The target was the PLAT domain of a polycystin-1-related protein from Acropora millepora.

Target sequence: SRFQLSVQTGHWFGAGTSADVYLILHDNDVVSHPVELKYVGKPLFQRSSCDVFLLSFPKNLIRNISKIHVWHDNKGDYPSWFLERITIKNVQTGERWVFECNRWLAVDEGNGKVECELF

Starting nanobody, numbered sequentially along the chain: EVQLVESGGGVVQPGRSLRLSCAASGFTFSDYSMHWVRQAPGKGLEWIGNIFSSGLISYNPSLKSLVTISRDDSTNTLYLQMNSLRAEDTAIYYCARYDNSENEFDYWGKGTLVTVSS

Computed backbone of the complex, before any changes:
């Protein structure tokens, strides 16, 4: 299966992150490998940005996304990140999932965690 | 030319431990994230865990207490240690190479069968 991920960073001052961002997909009890959201030649997760990724999973691993687990490694000069939402689209079937977050993933903001599970 | 060959499978009694190996060739092993994935009879794929090129390790939370992944870059070998094996651990175990630039598994071994049977 091939999925398009759209990751919307917030527009608050300091909303972008210098940290490496990771994501796991869940299909009920089945969990995917962790995906590092990265590519060369473009700054990622800047204030107000929407970053788009294409991911491929073996056909039998993930079919229906019941939740996602997203986190970052808190590295770099400005690791705090305000994540608005992640939208996932199966590019072959057109099925879509929208995962709202609307909170800080930061050690010094919000609940102090750099991870969240979204349903 | 890229090859991944798993070994160490077989029939083992419940409660026992087993160590699987994956011999890699045809590429710079240390540059890649390497993964273990299994498939029980009649079931879908289940991701077990990985070790990143950086050395960071991630595990499926449901298996974390039962498995240990390691790699030896000098011998181009990936390992999976499994403990306290149960009947539900019966599966074909695969090693797979992850292509981070294409965000996909690009090469798989043929798998090694582990049967947990009393």
């Amino acid at each position: 299966s091939r999925f398009q991920l759209s990751v919307q960073t917030g527009h608050w001052f300091g909303a972008g992150t210098s940290a490496d961002v990771y994501l796991i997909l869940h299909d009920n009890d089945v969990v995917s490998h962790p995906v590092e959201l990265k590519y060369v030649g473009k700054p990622l997760f800047q204030r107000s940005s929407c970053d788009v990724f294409l991911l491929s999973f073996p056909k039998n691993l993930i079919r229906n996304i019941s939740k996602i687990h997203v986190w970052h490694d808190n590295k770099g000069d400005y690791p705090s990140w305000f994540l608005e939402r992640i939208t996932i689209k199966n590019v072959q079937t057109g099925e879509r999932w929208v995962f709202e977050c609307n909170r800080w993933l930061a050690v010094d903001e919000g609940n102090g965690k750099v991870e969240c599970e979204l349903f | 030319e890229v090859q991944l060959v798993e070994s160490g499978g077989g029939v083992v009694q419940p409660g026992r431990s087993l160590r699987l190996s994956c011999a890699a060739s045809g590429f710079t092993f240390s540059d890649y994230s390497m993964h273990w994935v299994r498939q029980a009879p009649g079931k879908g794929l289940e991701w077990i865990g990985n070790i990143f090129s950086s050395g960071l390790i991630s595990y499926n939370p449901s298996l974390k207490s039962l498995v240990t992944i390691s790699r030896d870059d000098s011998t181009n070998t990936l390992y999976l240690q499994m403990n306290s094996l149960r009947a539900e651990d019966t599966a074909i175990y695969y090693c797979a190479r992850y292509d981070n630039s294409e965000n996909e598994f690009d090469y798989w071994g043929k798998g090694t069968l582990v049967t947990v049977s009393s």

All structures and outcomes below were computed, and none was tested experimentally.

In trial 1, F29I, N100Q and S101T together were predicted to enhance affinity over the starting nanobody. In the binder's CDR3, Q100 formed a hydrogen bond to the backbone of target E36, whereas N100 had made no stable contact. Positions 29 and 101 remained disengaged, and binder Y98 lost its hydrogen bond to target H33. The new bond may have helped, but no substitution was isolated. This variant became the working design.

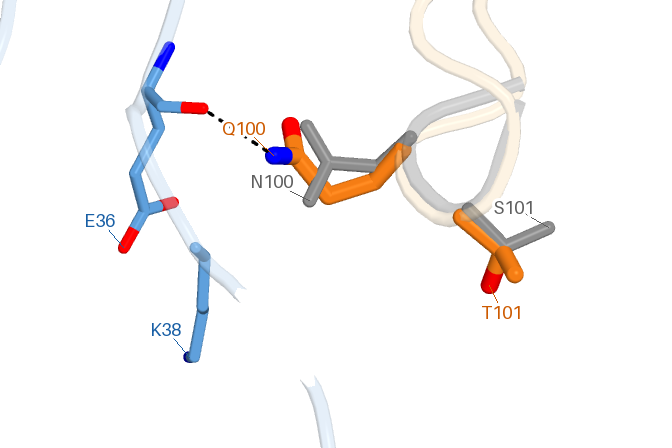
N100Q and S101T near target E36 and K38, with old side chains in gray, new ones in orange and target residues in blue. The close-ups each come from a single predicted structure, whose polar contacts are dashed; the text goes by what most predictions agree on, which may be fewer bonds.

Following Y98H in trial 2, the binder was predicted to bind far more weakly than the working design. Y98 in CDR3 had rested against target H33, and with histidine the binder could not be placed reliably. The larger tyrosine ring probably supplied packing that the more polar imidazole could not. Y98 was retained.

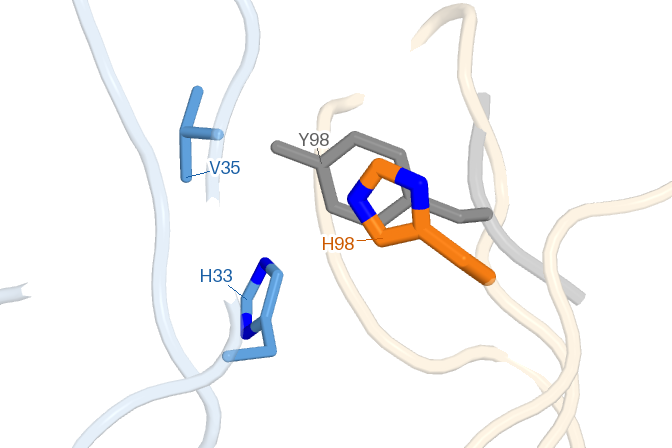
Y98H beside target H33 and V35.

Trial 3 combined Y32H, Q100N and N103F, and the prediction classed it as strongly affinity-enhancing. In CDR3, N103 had touched target L55 and hydrogen-bonded to the backbone of L54. F103 gave up that bond but lay against target V35, Y39, F53 and L55, keeping the main-chain bond to S56. The restored N100 still bonded to the target E36 backbone, and binder position 32 made no lasting contact. Covering a hydrophobic patch was the likeliest source of the gain, although this trial alone could not establish it. All three substitutions were carried forward.

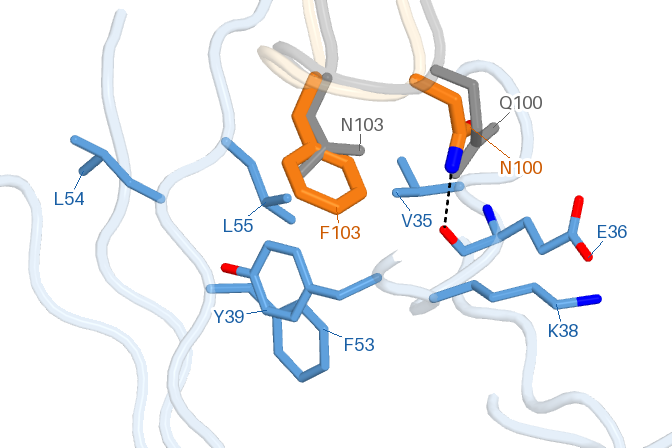
N103F and Q100N with target V35, E36, Y39, F53 and L55.

On the prediction for trial 4, S58L would make binding stronger. Serine at this CDR2 position had only grazed target P34, whereas leucine settled against both P34 and W71. The longer nonpolar side chain presumably buried more of their ring surfaces. L58 joined the working design.

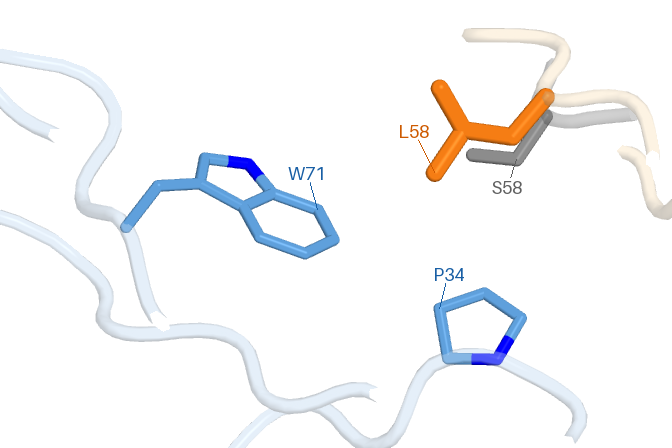
S58L beside target P34 and W71.

In trial 5, F103A was predicted to reduce affinity sharply. Alanine kept the contact with target L55 and the main-chain bond to S56 but could not reach V35, Y39 or F53, suggesting that the ring's coverage mattered. Binder framework residue L45 also lost its hold on target N60, while binder N100 traded its bond to the E36 backbone for other contacts with E36 and K38. F103 was retained.

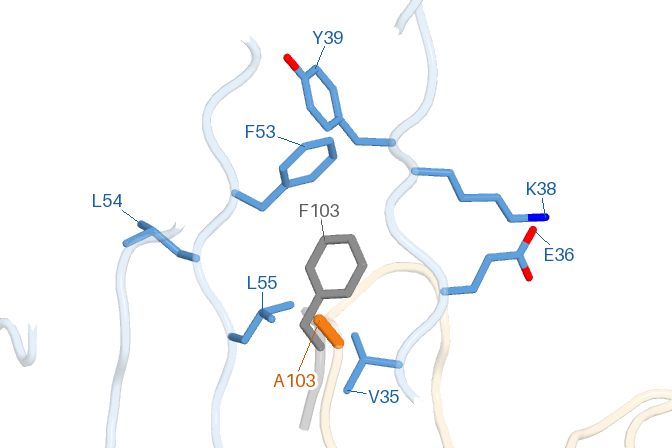
F103A with target V35, Y39, F53 and L55.

Following N100E in trial 6, modelled binding was weaker. Glutamate formed a salt bridge with target K38, but lost the bond to the E36 backbone and brought its negative charge close to that acidic residue. Binder F103 also lost contact with target Y39, and binder W108 with target P58. Repulsion and lost contacts apparently outweighed the salt bridge and some new packing elsewhere, and N100 stayed.

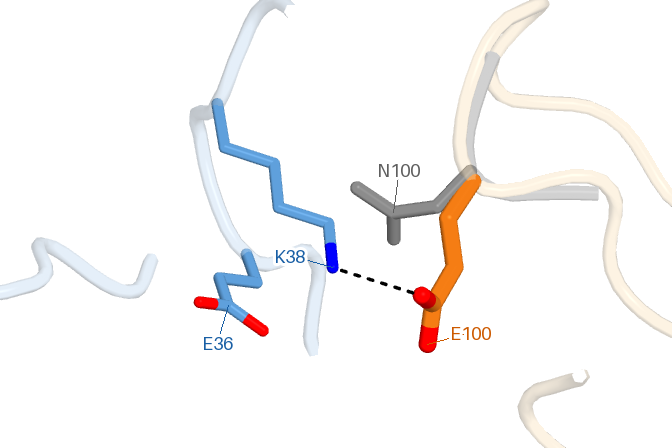
N100E near target E36 and K38.

Trial 7, F52L, was classed as affinity-reducing in the prediction. In CDR2, F52 had lain against target Y22 and P34, whereas leucine only brushed Y22. Binder L58 also lost contact with target W71. A broad aromatic face seemed to span this surface better than a smaller branched chain, and F52 was kept.

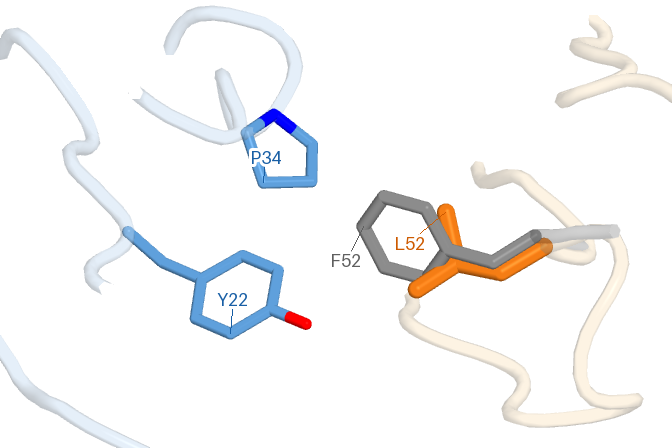
F52L beside target Y22 and P34.

On the prediction for trial 8, L58F, Y98E and F103H would make binding much weaker. The replaced residues had covered target P34 and W71, H33, and the patch around F53, respectively. No dependable arrangement of the complex emerged, so new contacts could not explain the loss. The working design was unchanged.

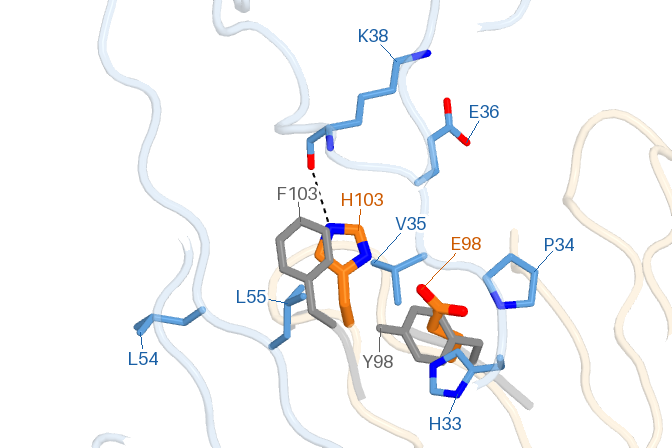
F103H and Y98E with target H33, V35 and L55.

In trial 9, the reversion F103N was predicted to reduce affinity relative to the working design. Asparagine recovered its hydrogen bond to the target L54 backbone but let go of V35, Y39 and F53. Binder L58 also left target W71, and N100 lost its bond to the target E36 backbone. This isolated substitution supported a contribution from phenylalanine in trial 3, and F103 was kept.

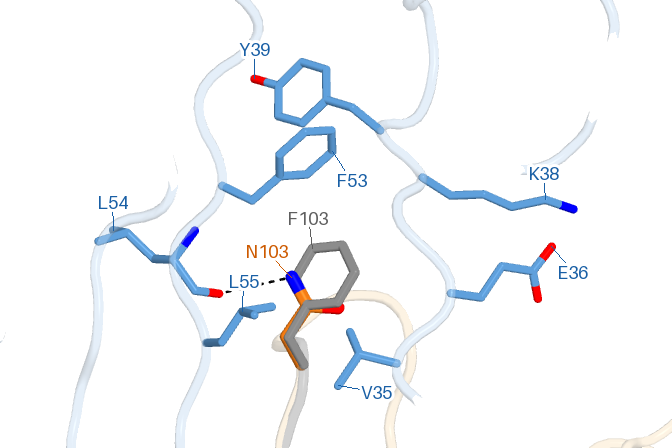
F103N with target V35, Y39, F53, L54 and L55.

Following F103H in trial 10, the binder was expected to bind more weakly. Histidine retained the contacts with target L55 and S56 and bonded to the K38 backbone, but missed V35, Y39 and F53. Elsewhere, binder E104 gained a salt bridge with target R2, and N100 lost its bond to target E36. The new polar interactions apparently did not make up for the hydrophobic packing, and the substitution was dropped.

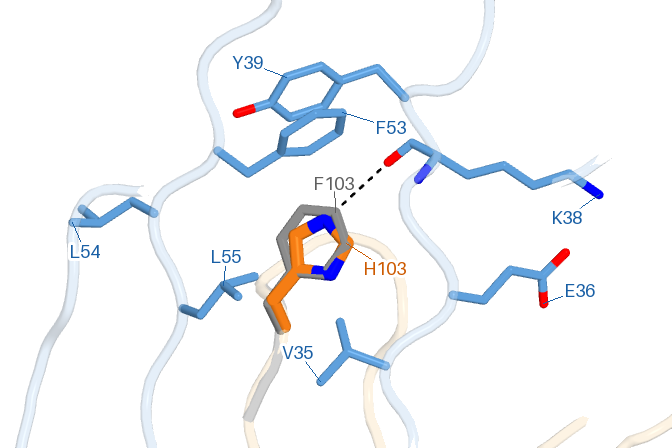
F103H with target V35, K38, Y39, F53 and L55.

Trial 11 combined Y98V, N100D and F103E, and was computed to be strongly affinity-reducing. The binder's position became uncertain. Removing the rings that met target H33 and the hydrophobic patch, or adding negative charge near target E36, could each have contributed. None of the substitutions was kept.

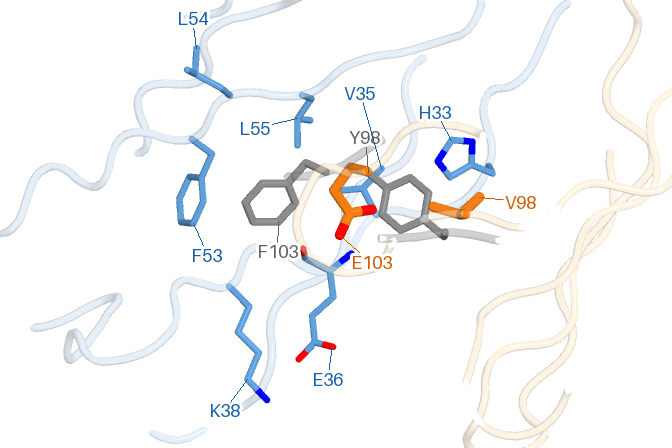
F103E and Y98V with target H33, V35, E36, F53 and L55.

On the prediction for trial 12, Y98L, N100E and F103Y would weaken binding greatly. The original residues had engaged target H33, the E36 backbone and the hydrophobic patch, but the variant gave no trustworthy complex for comparison and was discarded. Since N100E had been unfavorable alone, the result said little about tyrosine at position 103.

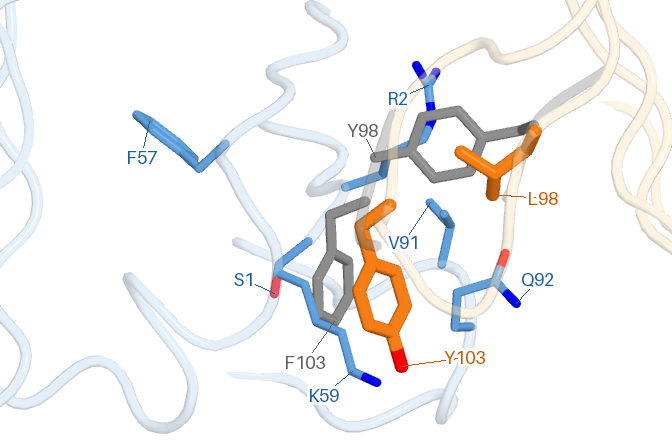
F103Y and Y98L, with the old binder overlaid on the new pose, near target S1, R2, F57, K59, V91 and Q92.

In trial 13, F103R was predicted to reduce affinity severely, and no reliable binding mode remained. Arginine is large, but its flexible, charged side chain was probably a poor match for target V35, Y39, F53 and L55, which the phenyl ring had covered. F103 stayed.

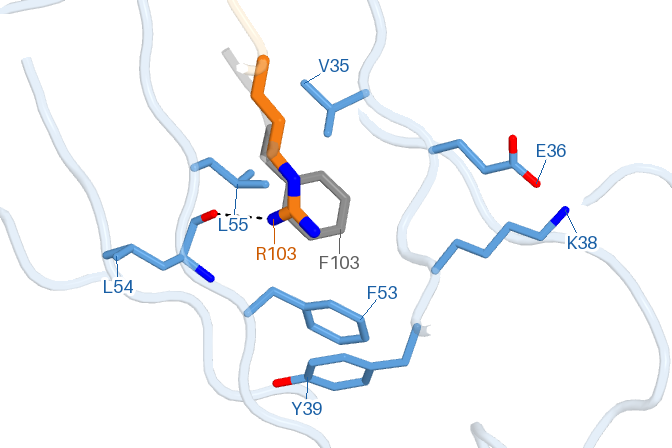
F103R with target V35, K38, Y39, F53 and L55.

Following the reversions H32Y, L58S and F103N in trial 14, predicted binding was far weaker. Binder Y32 made no stable contact, S58 lost target W71 and only skimmed P34, and N103 exchanged most of the hydrophobic patch for a bond to the target L54 backbone. Binder L45 and N100 also lost their bonds to target N60 and E36, respectively. The drop exceeded that of F103N alone, consistent with both hydrophobic side chains contributing. The reversions were rejected.

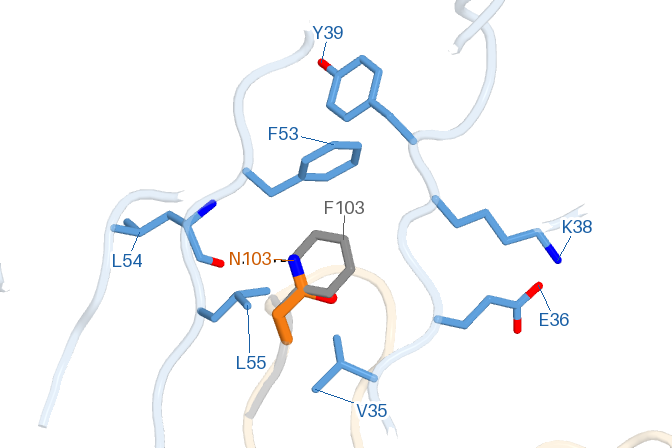
F103N with target V35, Y39, F53, L54 and L55.

Trial 15 combined Y98L, N100D and F103Y, and the prediction classed it as strongly affinity-reducing. The complex was too uncertain to show what replaced the contacts with target H33, E36 and the hydrophobic patch. Loss of Y98 was a plausible cause, given trial 2, but was not isolated here. The working design stood.

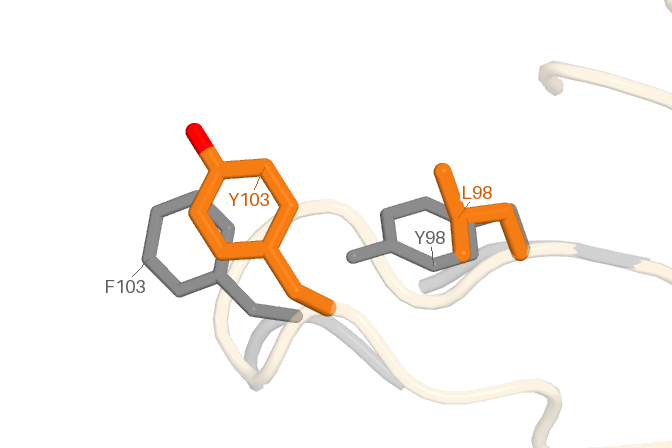
F103Y and Y98L, with the old binder overlaid on the new pose and no target residue near enough to draw.

On the prediction for trial 16, H35Y, L58I and F103Q would make binding much weaker. In CDR1, Y35 kept the contact with target H33 and added a bond to the P34 backbone. I58 held target P34 but lost W71, and Q103 bonded to the target E36 backbone but lost V35, Y39 and F53. Other contacts shifted, including the separation of binder L45 from target N60. Added hydrogen bonds again seemed not to offset lost packing, and the variant was dropped.

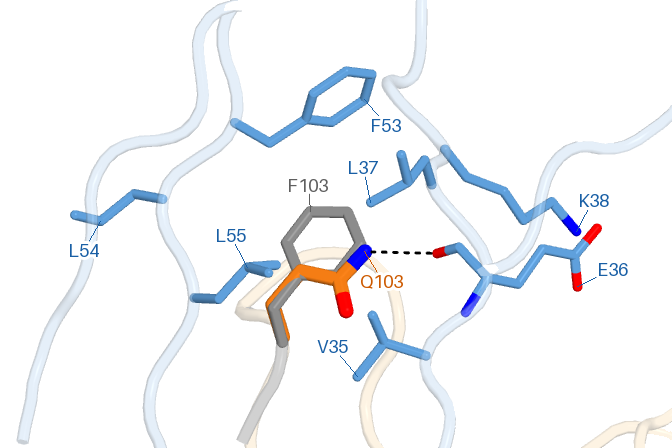
F103Q with target V35, E36, F53 and L55.

In trial 17, Y98S, F103L and F105W were predicted to reduce affinity greatly. All replaced aromatic CDR3 residues: Y98 and F105 had both met target H33, F105 had also met P58, and F103 had covered the hydrophobic patch. With the binder's placement unresolved, the loss could not be apportioned. None was adopted.

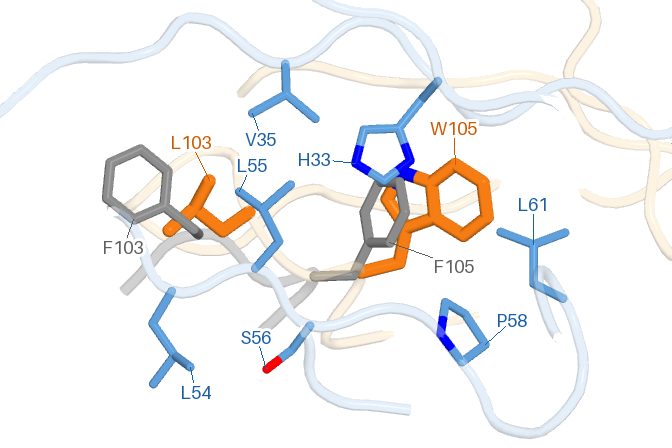
F103L and F105W with target H33, V35, L55 and P58.

Following H35K, F52M and F103L in trial 18, the binder was expected to bind far more weakly. Flexible or branched chains replaced rings that had rested on target H33, on Y22 and P34, and on the hydrophobic patch. A poorer fit was plausible, but the modelled complex was too uncertain to confirm it. The variant was discarded.

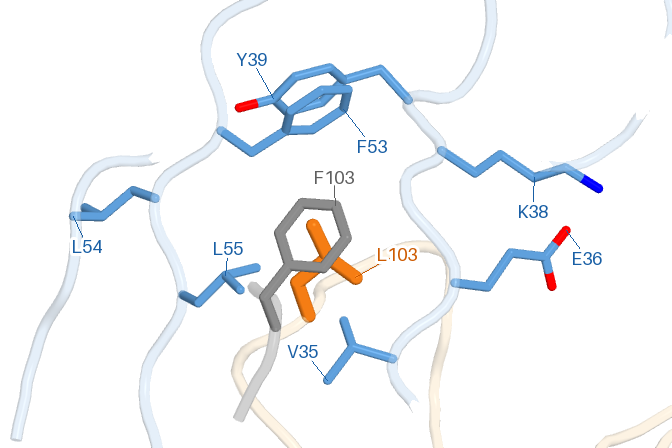
F103L with target V35, Y39, F53 and L55.

The best design overall was that of trial 4, carrying F29I, Y32H, S58L, S101T and N103F. It was predicted to bind far more strongly than the starting nanobody, and its interface was modelled with confidence.

Final sequence: EVQLVESGGGVVQPGRSLRLSCAASGFTISDHSMHWVRQAPGKGLEWIGNIFSSGLILYNPSLKSLVTISRDDSTNTLYLQMNSLRAEDTAIYYCARYDNTEFEFDYWGKGTLVTVSS

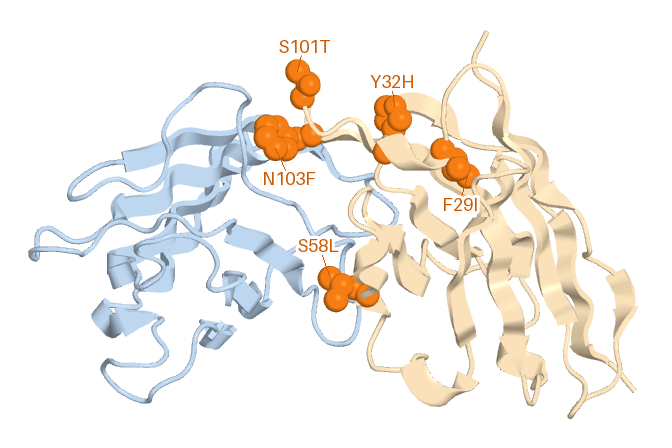
The final complex, with the target in pale blue, the binder in pale orange and side chains that differ from the start as orange spheres.

Overall, the predictions favored aromatic and hydrophobic packing against this target. Single substitutions supported phenylalanine at binder position 103 over target V35, Y39, F53 and L55, tyrosine at 98 against H33, phenylalanine at 52 across Y22 and P34, and leucine at 58 against P34 and W71. At position 100, they favored a neutral amide able to bond to the target E36 backbone. Binder H35, L45, W47, N50, F105 and W108 completed the interface around target H33, P34, P58 and N60, although none was varied alone. The substitutions at binder positions 29, 32 and 101 made no stable contacts and had no separately demonstrated benefit.

The predictions argued against small, polar or charged residues at 103, glutamate at 100 and leucine at 52. They also disfavored replacing Y98: every variant lacking it lost a reliable binding mode, though only histidine was tried alone. New hydrogen bonds or salt bridges did not rescue any variant that gave up hydrophobic packing.